# Reading a nanobody interface: the SPP1 head-tail adaptor

Our starting design is a 124-residue nanobody that sits against loops of the bacteriophage SPP1 head-tail adaptor. Nothing here has been assayed: all structures and effects on binding are model predictions.

Target: MAVSQSATITAANTFTTPIQIIGWYNVSISRPSGVVGTLGGTTATVQRSFDNGVTWLDLKQWIVTAEEYGFEPEGSLIRVGVKTAQYVLSVNVRIGHEGGMTK

Starting nanobody: DVQLVESGGGLVQPGGSLRLSCAYSGSIYIPKIVDWYRQAPGKERELVAGIIRSFLTGADSTNYADSVKGRFTISRDSAKNTVYLQMNSLKPEDTAVYYCNALVVVRGKEYLYWGQGTQVTVSS

Backbone model:
């Protein structure tokens, strides 16, 4: 069964609820319209934490829509959202395990 | 230094037409993405239409907000370094400042640029 966290980000410094991931995961960055393009000035960021959410490290950022995969060999908390000072327009974000890889 | 200049805005009657232009200059790189956004007074800037170039095939793909499908057409004339937004069957709710937003990829890095905006007013 797939495990995921998603949100419509409508403010700066806002992220999905963290999920514990080891192995493959997917990331979806989309506009509320659902169409491919720029994020209208917003930057979306995937972050990881090795200390149960005390500190967060940036993994990758996007200024356009994206459908990507990542891999966490050690296991970590992962979240996706918009950092302080990087919000302009709302963005839909999703991160989670692929359905076939959750077991 | 990349510059985007919008033009073609103005006052038009309901049911009328306008063609907006987004001219880009200052780079040898063709923008991969050009989106048109609009912002009405007191409202958040919203996507209107976009055009995306596949650098693999050279083909463009287009997309539109539901509110403008069938009335607006986005196109690119690469020889003139210009993206157009043909707006037909204009309605008062189309009144807004229209902005172009371009993504340029330079040596694997993505850069966004905005134009200054052009006013479109649809009024009796």
């Amino acid at each position: 069964m797939a495990v995921s966290q998603s949100a419509t980000i409508t403010a700066a410094n806002t992220f999905t609820t963290p999920i514990q991931i080891i192995g493959w995961y997917n990331v979806s960055i989309s506009r509320p319209s659902g169409v491919v393009g720029t994020l209208g000035g917003t930057t979306a960021t995937v972050q990881r934490s090795f200390d149960n959410g005390v500190t967060w490290l940036d993994l990758k950022q996007w200024i356009v829509t994206a459908e990507e995969y990542g891999f966490e060999p050690e296991g970590s908390l992962i979240r996706v959202g918009v950092k302080t000072a990087q919000y302009v327009l709302s963005v839909n974000v999703r991160i989670g395990h692929e359905g076939g890889m959750t077991k | 230094d990349v510059q985007l200049v919008e033009s073609g805005g103005g006052l038009v009657q309901p049911g009328g037409s306008l063609r907006l232009s987004c001219a880009y200059s200052g780079s040898i790189y063709i923008p991969k993405i050009v989106d048109w956004y609009r912002q009405a007074p007191g409202k958040e800037r919203e996507l209107v239409a976009g055009i995306i170039r596949s650098f693999l095939t050279g083909a463009d793909s287009t997309n539109y907000a539901d509110s403008v499908k069938g009335r607006f057409t986005i196109s690119r004339d690469s020889a003139k370094n210009t993206v157009y937004l043909q707006m037909n069957s204009l309605k008062p709710e189309d009144t807004a400042v229209y902005y172009c937003n371009a993504l340029v990829v330079v040596r694997g890095k993505e850069y966004l640029y905005w134009g200054q905006g052009t006013q479109v007013t649809v009024s009796s």

Numbering runs sequentially along each chain, not by an antibody scheme. The binder's CDR1 and framework meet the target's Arg31 and the stretch from Val35 to Gly40. CDR2 touches target Val36, CDR3 reaches Thr38, Ile63 and Val64, and the framework also lies against target Leu89.

Every mutation is in the binder. Each design is made from, and compared with, the best so far, which we call the working design.

## 1. Asp35Asn and Asn101Gln

Asp35, in CDR1, forms a salt bridge with target Arg31 and hydrogen-bonds to the side chain and backbone of Thr38. Asn101, in CDR3, also hydrogen-bonds to Thr38. Together, Asp35Asn and Asn101Gln are expected to weaken binding greatly.

The model cannot place this binder reliably. Losing a charge and lengthening an amide could both matter, and this design cannot separate them.

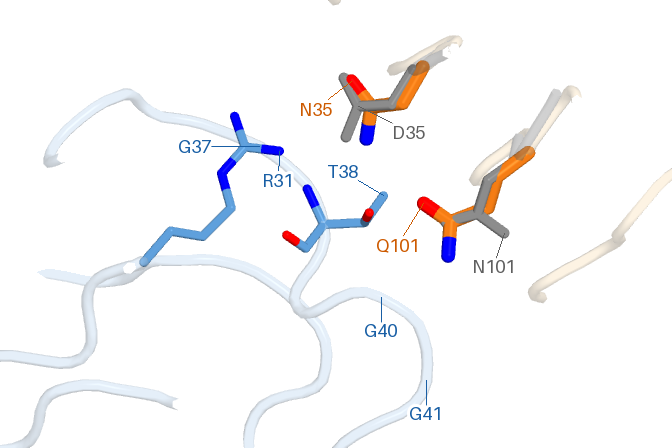
Asp35Asn and Asn101Gln overlaid on the earlier pose near target Arg31 and Thr38, with old side chains gray, new ones orange and target residues blue. These views use one predicted model apiece and draw its polar contacts as dashes; the discussion ignores those that don't recur across predictions.

## 2. Ile33Leu and Leu103Ile

Ile33, in CDR1, rests against target Gly37, Thr38 and Val64, while Leu103, in CDR3, touches Ile63 and Val64. My read on the prediction for Ile33Leu with Leu103Ile: probably a loss in affinity.

No dependable pose emerges. Both swaps preserve hydrophobicity but move a branch point, so shape may matter at one or both sites.

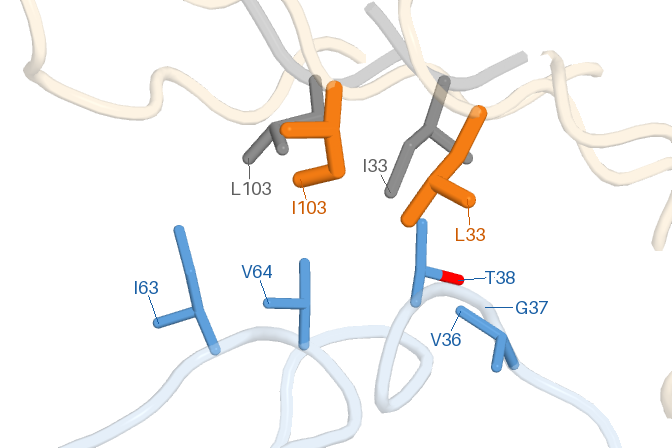
Ile33Leu and Leu103Ile near target Gly37, Thr38, Ile63 and Val64.

## 3. Leu112Trp

Leu112, in CDR3, lies against target Thr38 and Ile63. With Leu112Trp, predicted affinity worsens sharply.

The binder's placement becomes uncertain. An indole is much larger than a leucine side chain and may not fit this space.

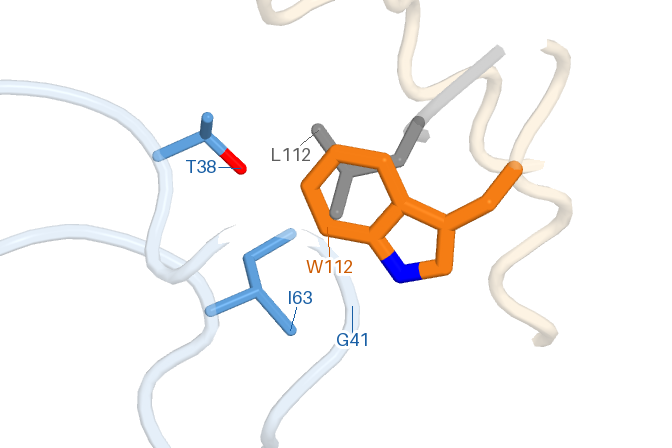
Leu112Trp near target Thr38, Gly41 and Ile63.

## 4. Leu103His

Leu103 meets a nonpolar patch formed by target Ile63 and Val64. Applied to the working design, Leu103His strongly disfavors binding in the model.

There is no trustworthy pose to inspect, but a flat, polar imidazole is plausibly a poor partner for these aliphatic side chains.

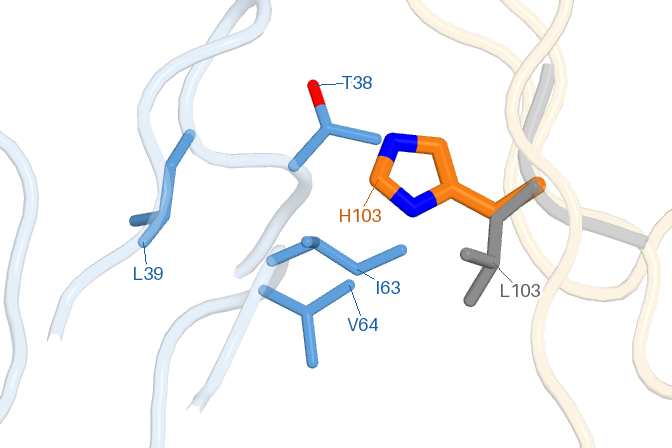
Leu103His overlaid on the earlier pose near target Thr38, Ile63 and Val64.

## 5. Asp35Thr

Asp35 links target Arg31 and Thr38 through its carboxylate. What Asp35Thr does, basically, is reduce predicted binding by a wide margin.

The model settles on no clear arrangement. Threonine can hydrogen-bond, but it is neutral and has less reach, so it probably cannot serve both partners.

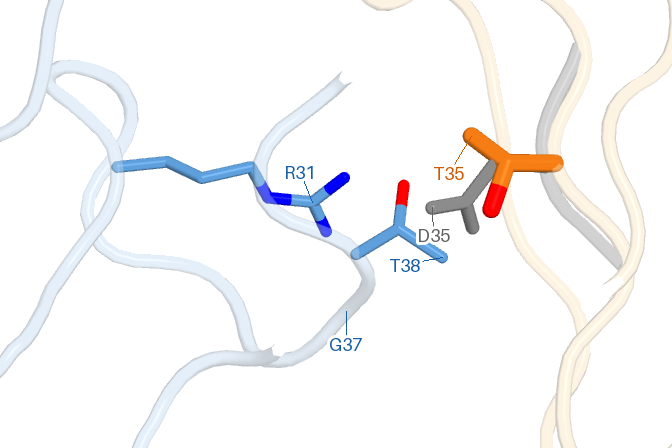
Asp35Thr overlaid on the earlier pose near target Arg31, Gly37 and Thr38.

## 6. Asp35Ser and Leu103Phe

This design changes both the polar link to target Arg31 and Thr38 and the nonpolar contact with Ile63 and Val64. In the model, Asp35Ser with Leu103Phe seems to diminish affinity severely.

The pose is unreliable. The lost carboxylate, the bulkier ring or both could be responsible.

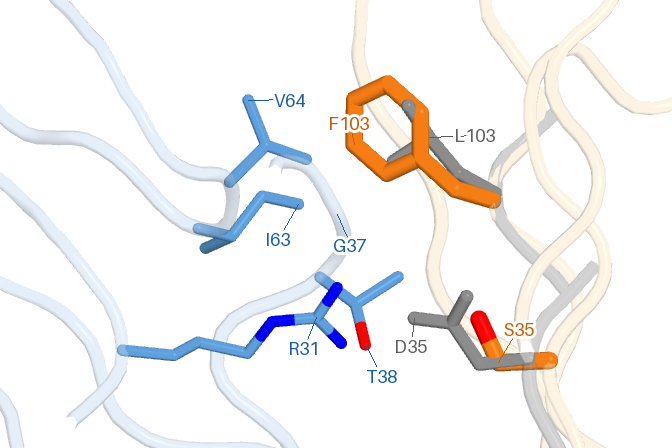
Asp35Ser and Leu103Phe overlaid on the earlier pose near target Arg31, Thr38, Ile63 and Val64.

## 7. Asp35Ser

Now serine alone replaces the aspartate that binds target Arg31 and Thr38. Asp35Ser is expected to weaken binding greatly.

Again the binder cannot be placed with confidence. A short hydroxyl side chain apparently cannot stand in for the carboxylate. Because this mutation suffices for a large loss, design 6 says little about Phe103.

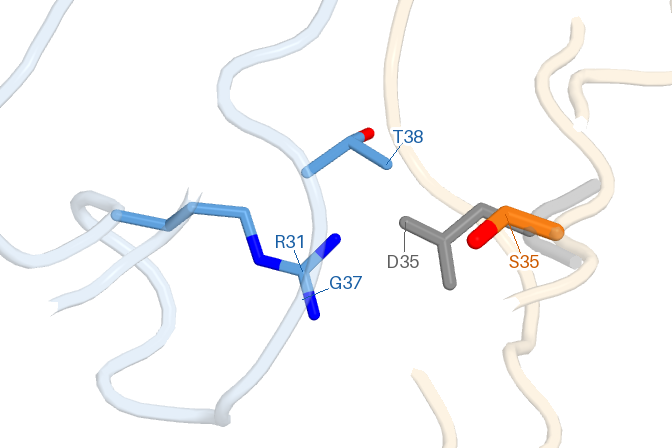
Asp35Ser overlaid on the earlier pose near target Arg31, Gly37 and Thr38.

## 8. Asp35Gln

Here a longer, neutral amide takes the place of Asp35 beside target Arg31 and Thr38. My read on the modelled Asp35Gln: probably a loss in affinity.

The drop is smaller than with serine or threonine, though the pose remains uncertain. Glutamine may recover some hydrogen bonding, but it cannot form a salt bridge.

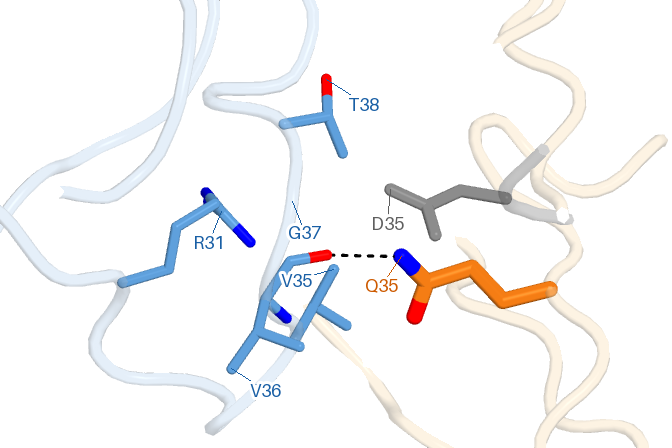
Asp35Gln near target Arg31, Val36, Gly37 and Thr38.

## 9. Asn101Gln

Asn101 hydrogen-bonds to target Thr38. With Asn101Gln alone, computed affinity worsens.

Gln101 keeps that bond, but binder Leu103 loses touch with target Val64, so the extra length may disturb neighboring packing. The loss is milder than in design 1, suggesting that Asp35Asn contributed there.

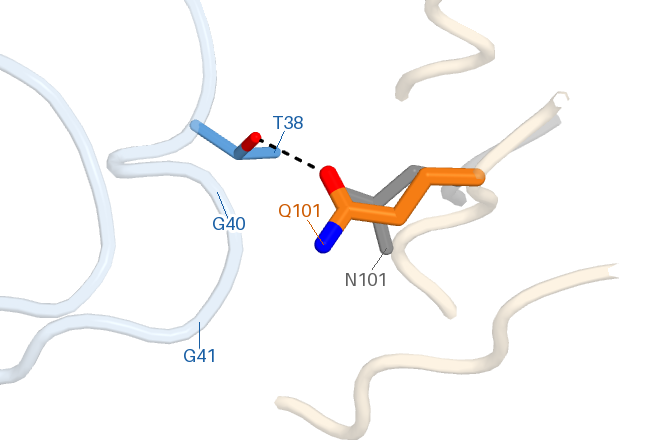
Asn101Gln near target Thr38, Gly40 and Gly41.

## 10. Tyr111Trp

Tyr111, in CDR3, only grazes target Ile63. Applied to the working design, Tyr111Trp is predicted to be roughly binding-neutral.

Trp111 makes no consistent contact with the target, which probably explains why the larger ring matters so little. We keep tyrosine.

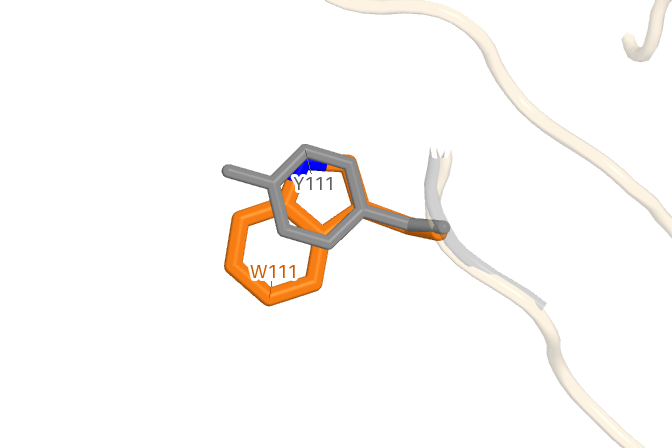
Tyr111Trp, with no target residue close enough to be drawn.

## 11. Leu112Phe

We return to the leucine lying against target Thr38 and Ile63. What Leu112Phe does is reduce modelled binding.

No convincing pose results. The penalty is smaller than for tryptophan, consistent with a tight space that tolerates rings less as they grow.

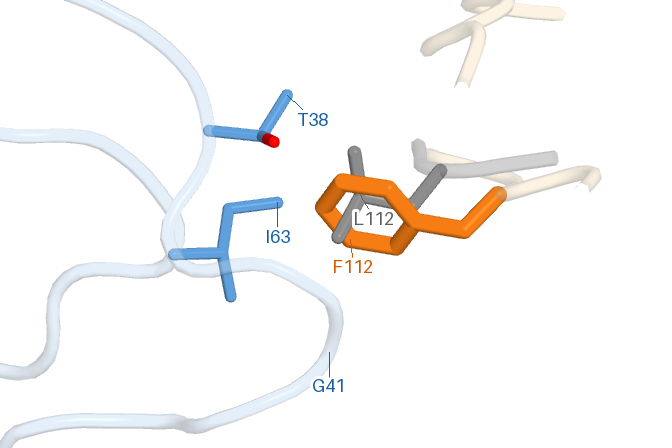
Leu112Phe near target Thr38, Gly41 and Ile63.

## 12. Asn101Val

Asn101 offers its amide to target Thr38, a hydrogen bond that valine's side chain cannot make. Asn101Val seems to enhance predicted affinity.

Val101 instead nestles against Thr38. Binder Asp35 also gains close contact with that threonine, while Ile33 loses it. Threonine has a methyl group as well as a hydroxyl, and with Asp35 and Tyr37 already supplying hydrogen bonds, a compact nonpolar neighbor may suit it better. This becomes the working design.

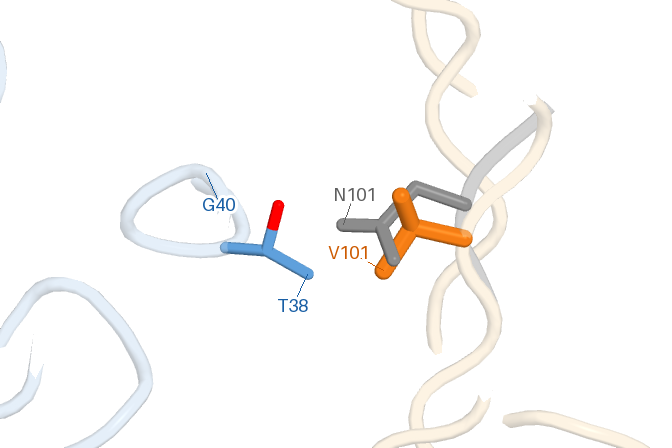
Asn101Val near target Thr38 and Gly40.

## 13. Asp35Lys

Asp35 now sits snugly against target Thr38, with its hydrogen bonds and the Arg31 salt bridge intact. Asp35Lys is expected to weaken binding drastically.

The model finds no credible placement. Lysine removes the carboxylate and puts a long, positive side chain near Arg31, where repulsion is likely.

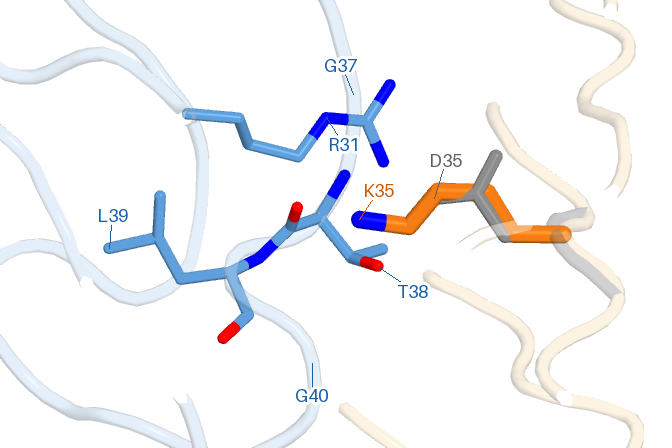
Asp35Lys overlaid on the earlier pose near target Arg31, Thr38 and Gly40.

## 14. Ile33Tyr and Arg53Tyr

In the working design, Ile33 touches only target Gly37, and Arg53, in CDR2, has no lasting target contact. My read on the prediction for Ile33Tyr with Arg53Tyr: probably a gain in affinity.

Tyr33 spreads across target Val36, Gly37 and Val64, and binder Arg45 gains a hydrogen bond to the Gly40 backbone. Tyr53 stays clear of the target. The broader ring at 33 is a plausible explanation, but neither mutation is tested alone. Both are carried forward.

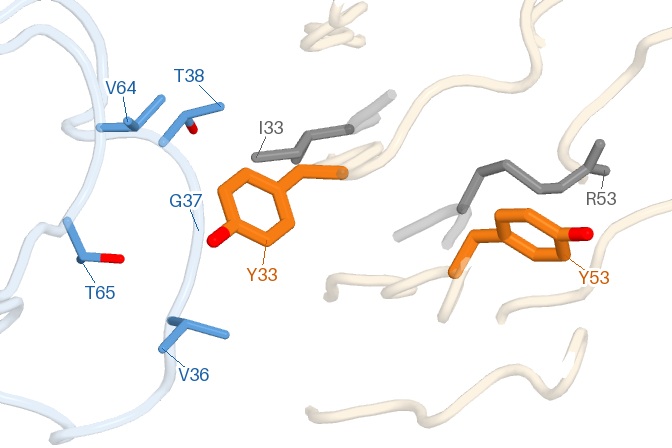
Ile33Tyr and Arg53Tyr, with target Val36, Gly37, Thr38 and Val64.

## 15. Leu103Glu

Leu103 currently leans on target Val64. Applied to the working design, Leu103Glu disfavors binding in the model.

Glu103 still touches Val64, but contact alone is not complementarity. A carboxylate beside a nonpolar surface probably gives up hydration with little in return.

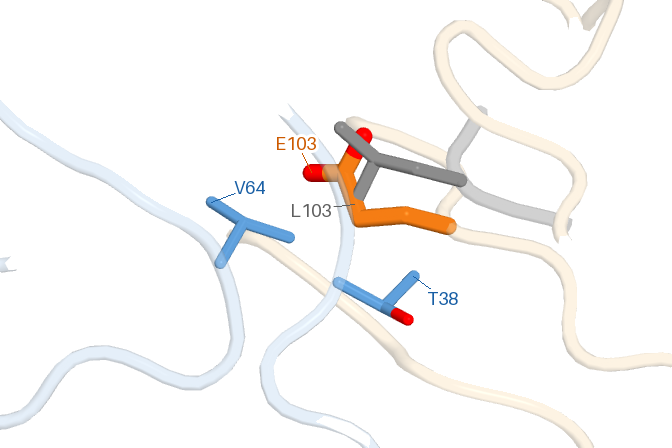
Leu103Glu near target Thr38 and Val64.

## 16. Tyr33Phe and Leu103Val

Tyr33 covers target Val36, Gly37 and Val64, and Leu103 also touches Val64. With Tyr33Phe and Leu103Val, predicted affinity worsens.

Phe33 keeps Gly37 and Val64 but loses Val36. Val103 touches Val64 and, along with binder Glu110, picks up Ile63. Elsewhere, the hydrogen bonds from binder Tyr37 to target Arg31 and from Arg45 to Gly40 disappear, as does Leu112's contact with Thr38. Trimming these side chains may reseat the binder, but we cannot assign the loss to either one.

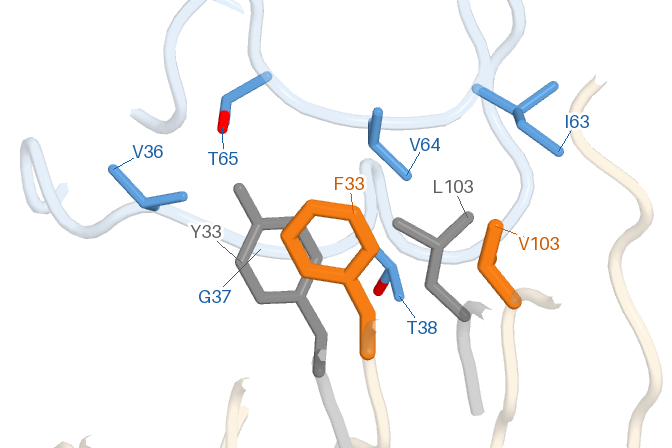
Tyr33Phe and Leu103Val near target Val36, Gly37, Ile63 and Val64.

## 17. Glu110Ile

Glu110, in CDR3, just brushes target Val64. What Glu110Ile does, basically, is boost predicted binding.

Ile110 settles against target Ile63, and the binder moves into a new position. Binder Tyr33 gains contact with Thr38, and Glu44 hydrogen-bonds to the side chain and backbone of Ser90. Meanwhile, Asp35 loses its salt bridge to target Arg31, Tyr37 its hydrogen bond to Arg31, and Arg45 its bond to Gly40.

Replacing a charge with a hydrocarbon probably suits this nonpolar patch, though the wider rearrangement may contribute too. This becomes the working design.

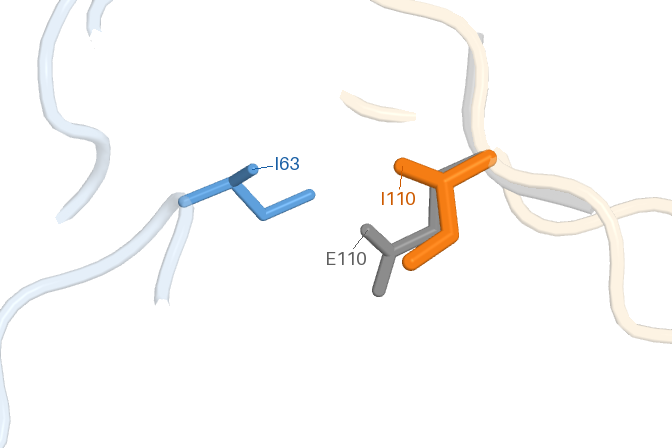
Glu110Ile near target Ile63, with the previous binder overlaid on the new pose.

## 18. Leu103Arg and Leu112Phe

Leu103 now contacts target Thr38 and Ile63, while Leu112 lies over Thr38, Gly40 and Gly41. In the model, Leu103Arg with Leu112Phe seems to diminish affinity severely.

No reliable pose remains. Phe112 was unfavorable earlier, and arginine brings charge to a largely nonpolar site, but their shares cannot be separated here.

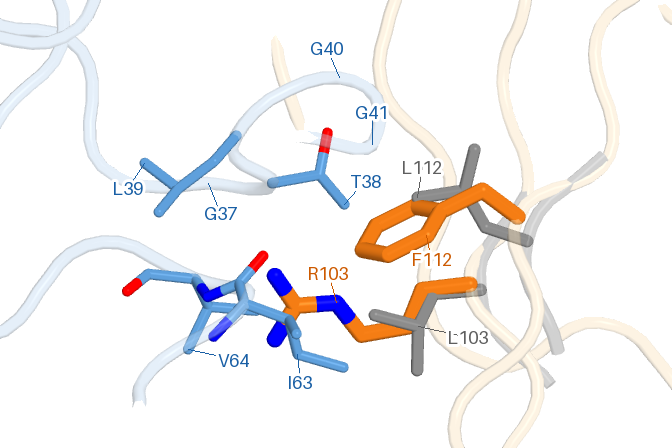
Leu103Arg and Leu112Phe overlaid on the earlier pose near target Thr38, Gly40, Gly41 and Ile63.

## The final design

Design 17 is the best overall, carrying Ile33Tyr, Arg53Tyr, Asn101Val and Glu110Ile. It is predicted to bind far better than the start, and its interface is modelled with confidence.

Final nanobody: DVQLVESGGGLVQPGGSLRLSCAYSGSIYIPKYVDWYRQAPGKERELVAGIIYSFLTGADSTNYADSVKGRFTISRDSAKNTVYLQMNSLKPEDTAVYYCVALVVVRGKIYLYWGQGTQVTVSS

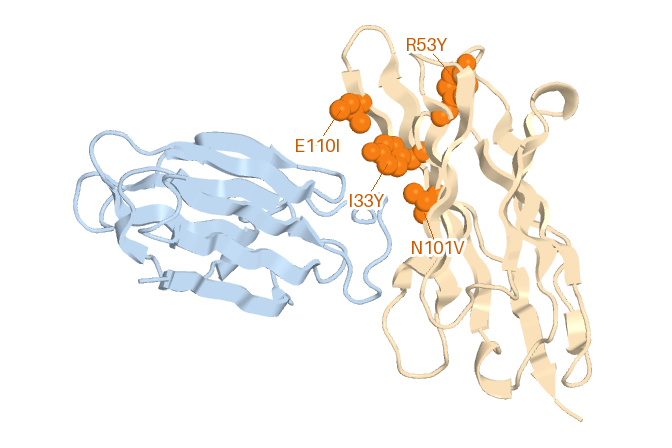
The whole final complex, with the target pale blue, the binder pale orange and side chains that differ from the start as orange spheres.

## What this target wants

The predictions favor a polar center with closely fitted nonpolar side chains around it. Binder Asp35 and Tyr37 hydrogen-bond to target Thr38, while Tyr37 and Trp114 engage the Gly40 backbone. Keep aspartate at 35: every replacement tried is predicted to weaken binding, although all were tested before its salt bridge was lost.

Around target Gly37, Thr38, Ile63 and Val64, the model prefers leucine at binder positions 103 and 112, isoleucine at 110, and tyrosine at 33, the last introduced only alongside Tyr53. Valine is favored over either amide at 101, though it makes no steady target contact in the final pose.

The framework completes the interface. Binder Glu46 now forms the salt bridge with target Arg31, Glu44 hydrogen-bonds to Tyr87 and Ser90, and Leu47 lies against Arg31, Val35 and Gly37. These positions were never varied, so their preferences are untested.

The predictions argue against neutral or positive residues at 35, histidine or glutamate at 103, and aromatic rings at 112. Enlarging the ring at 111 offers no expected gain.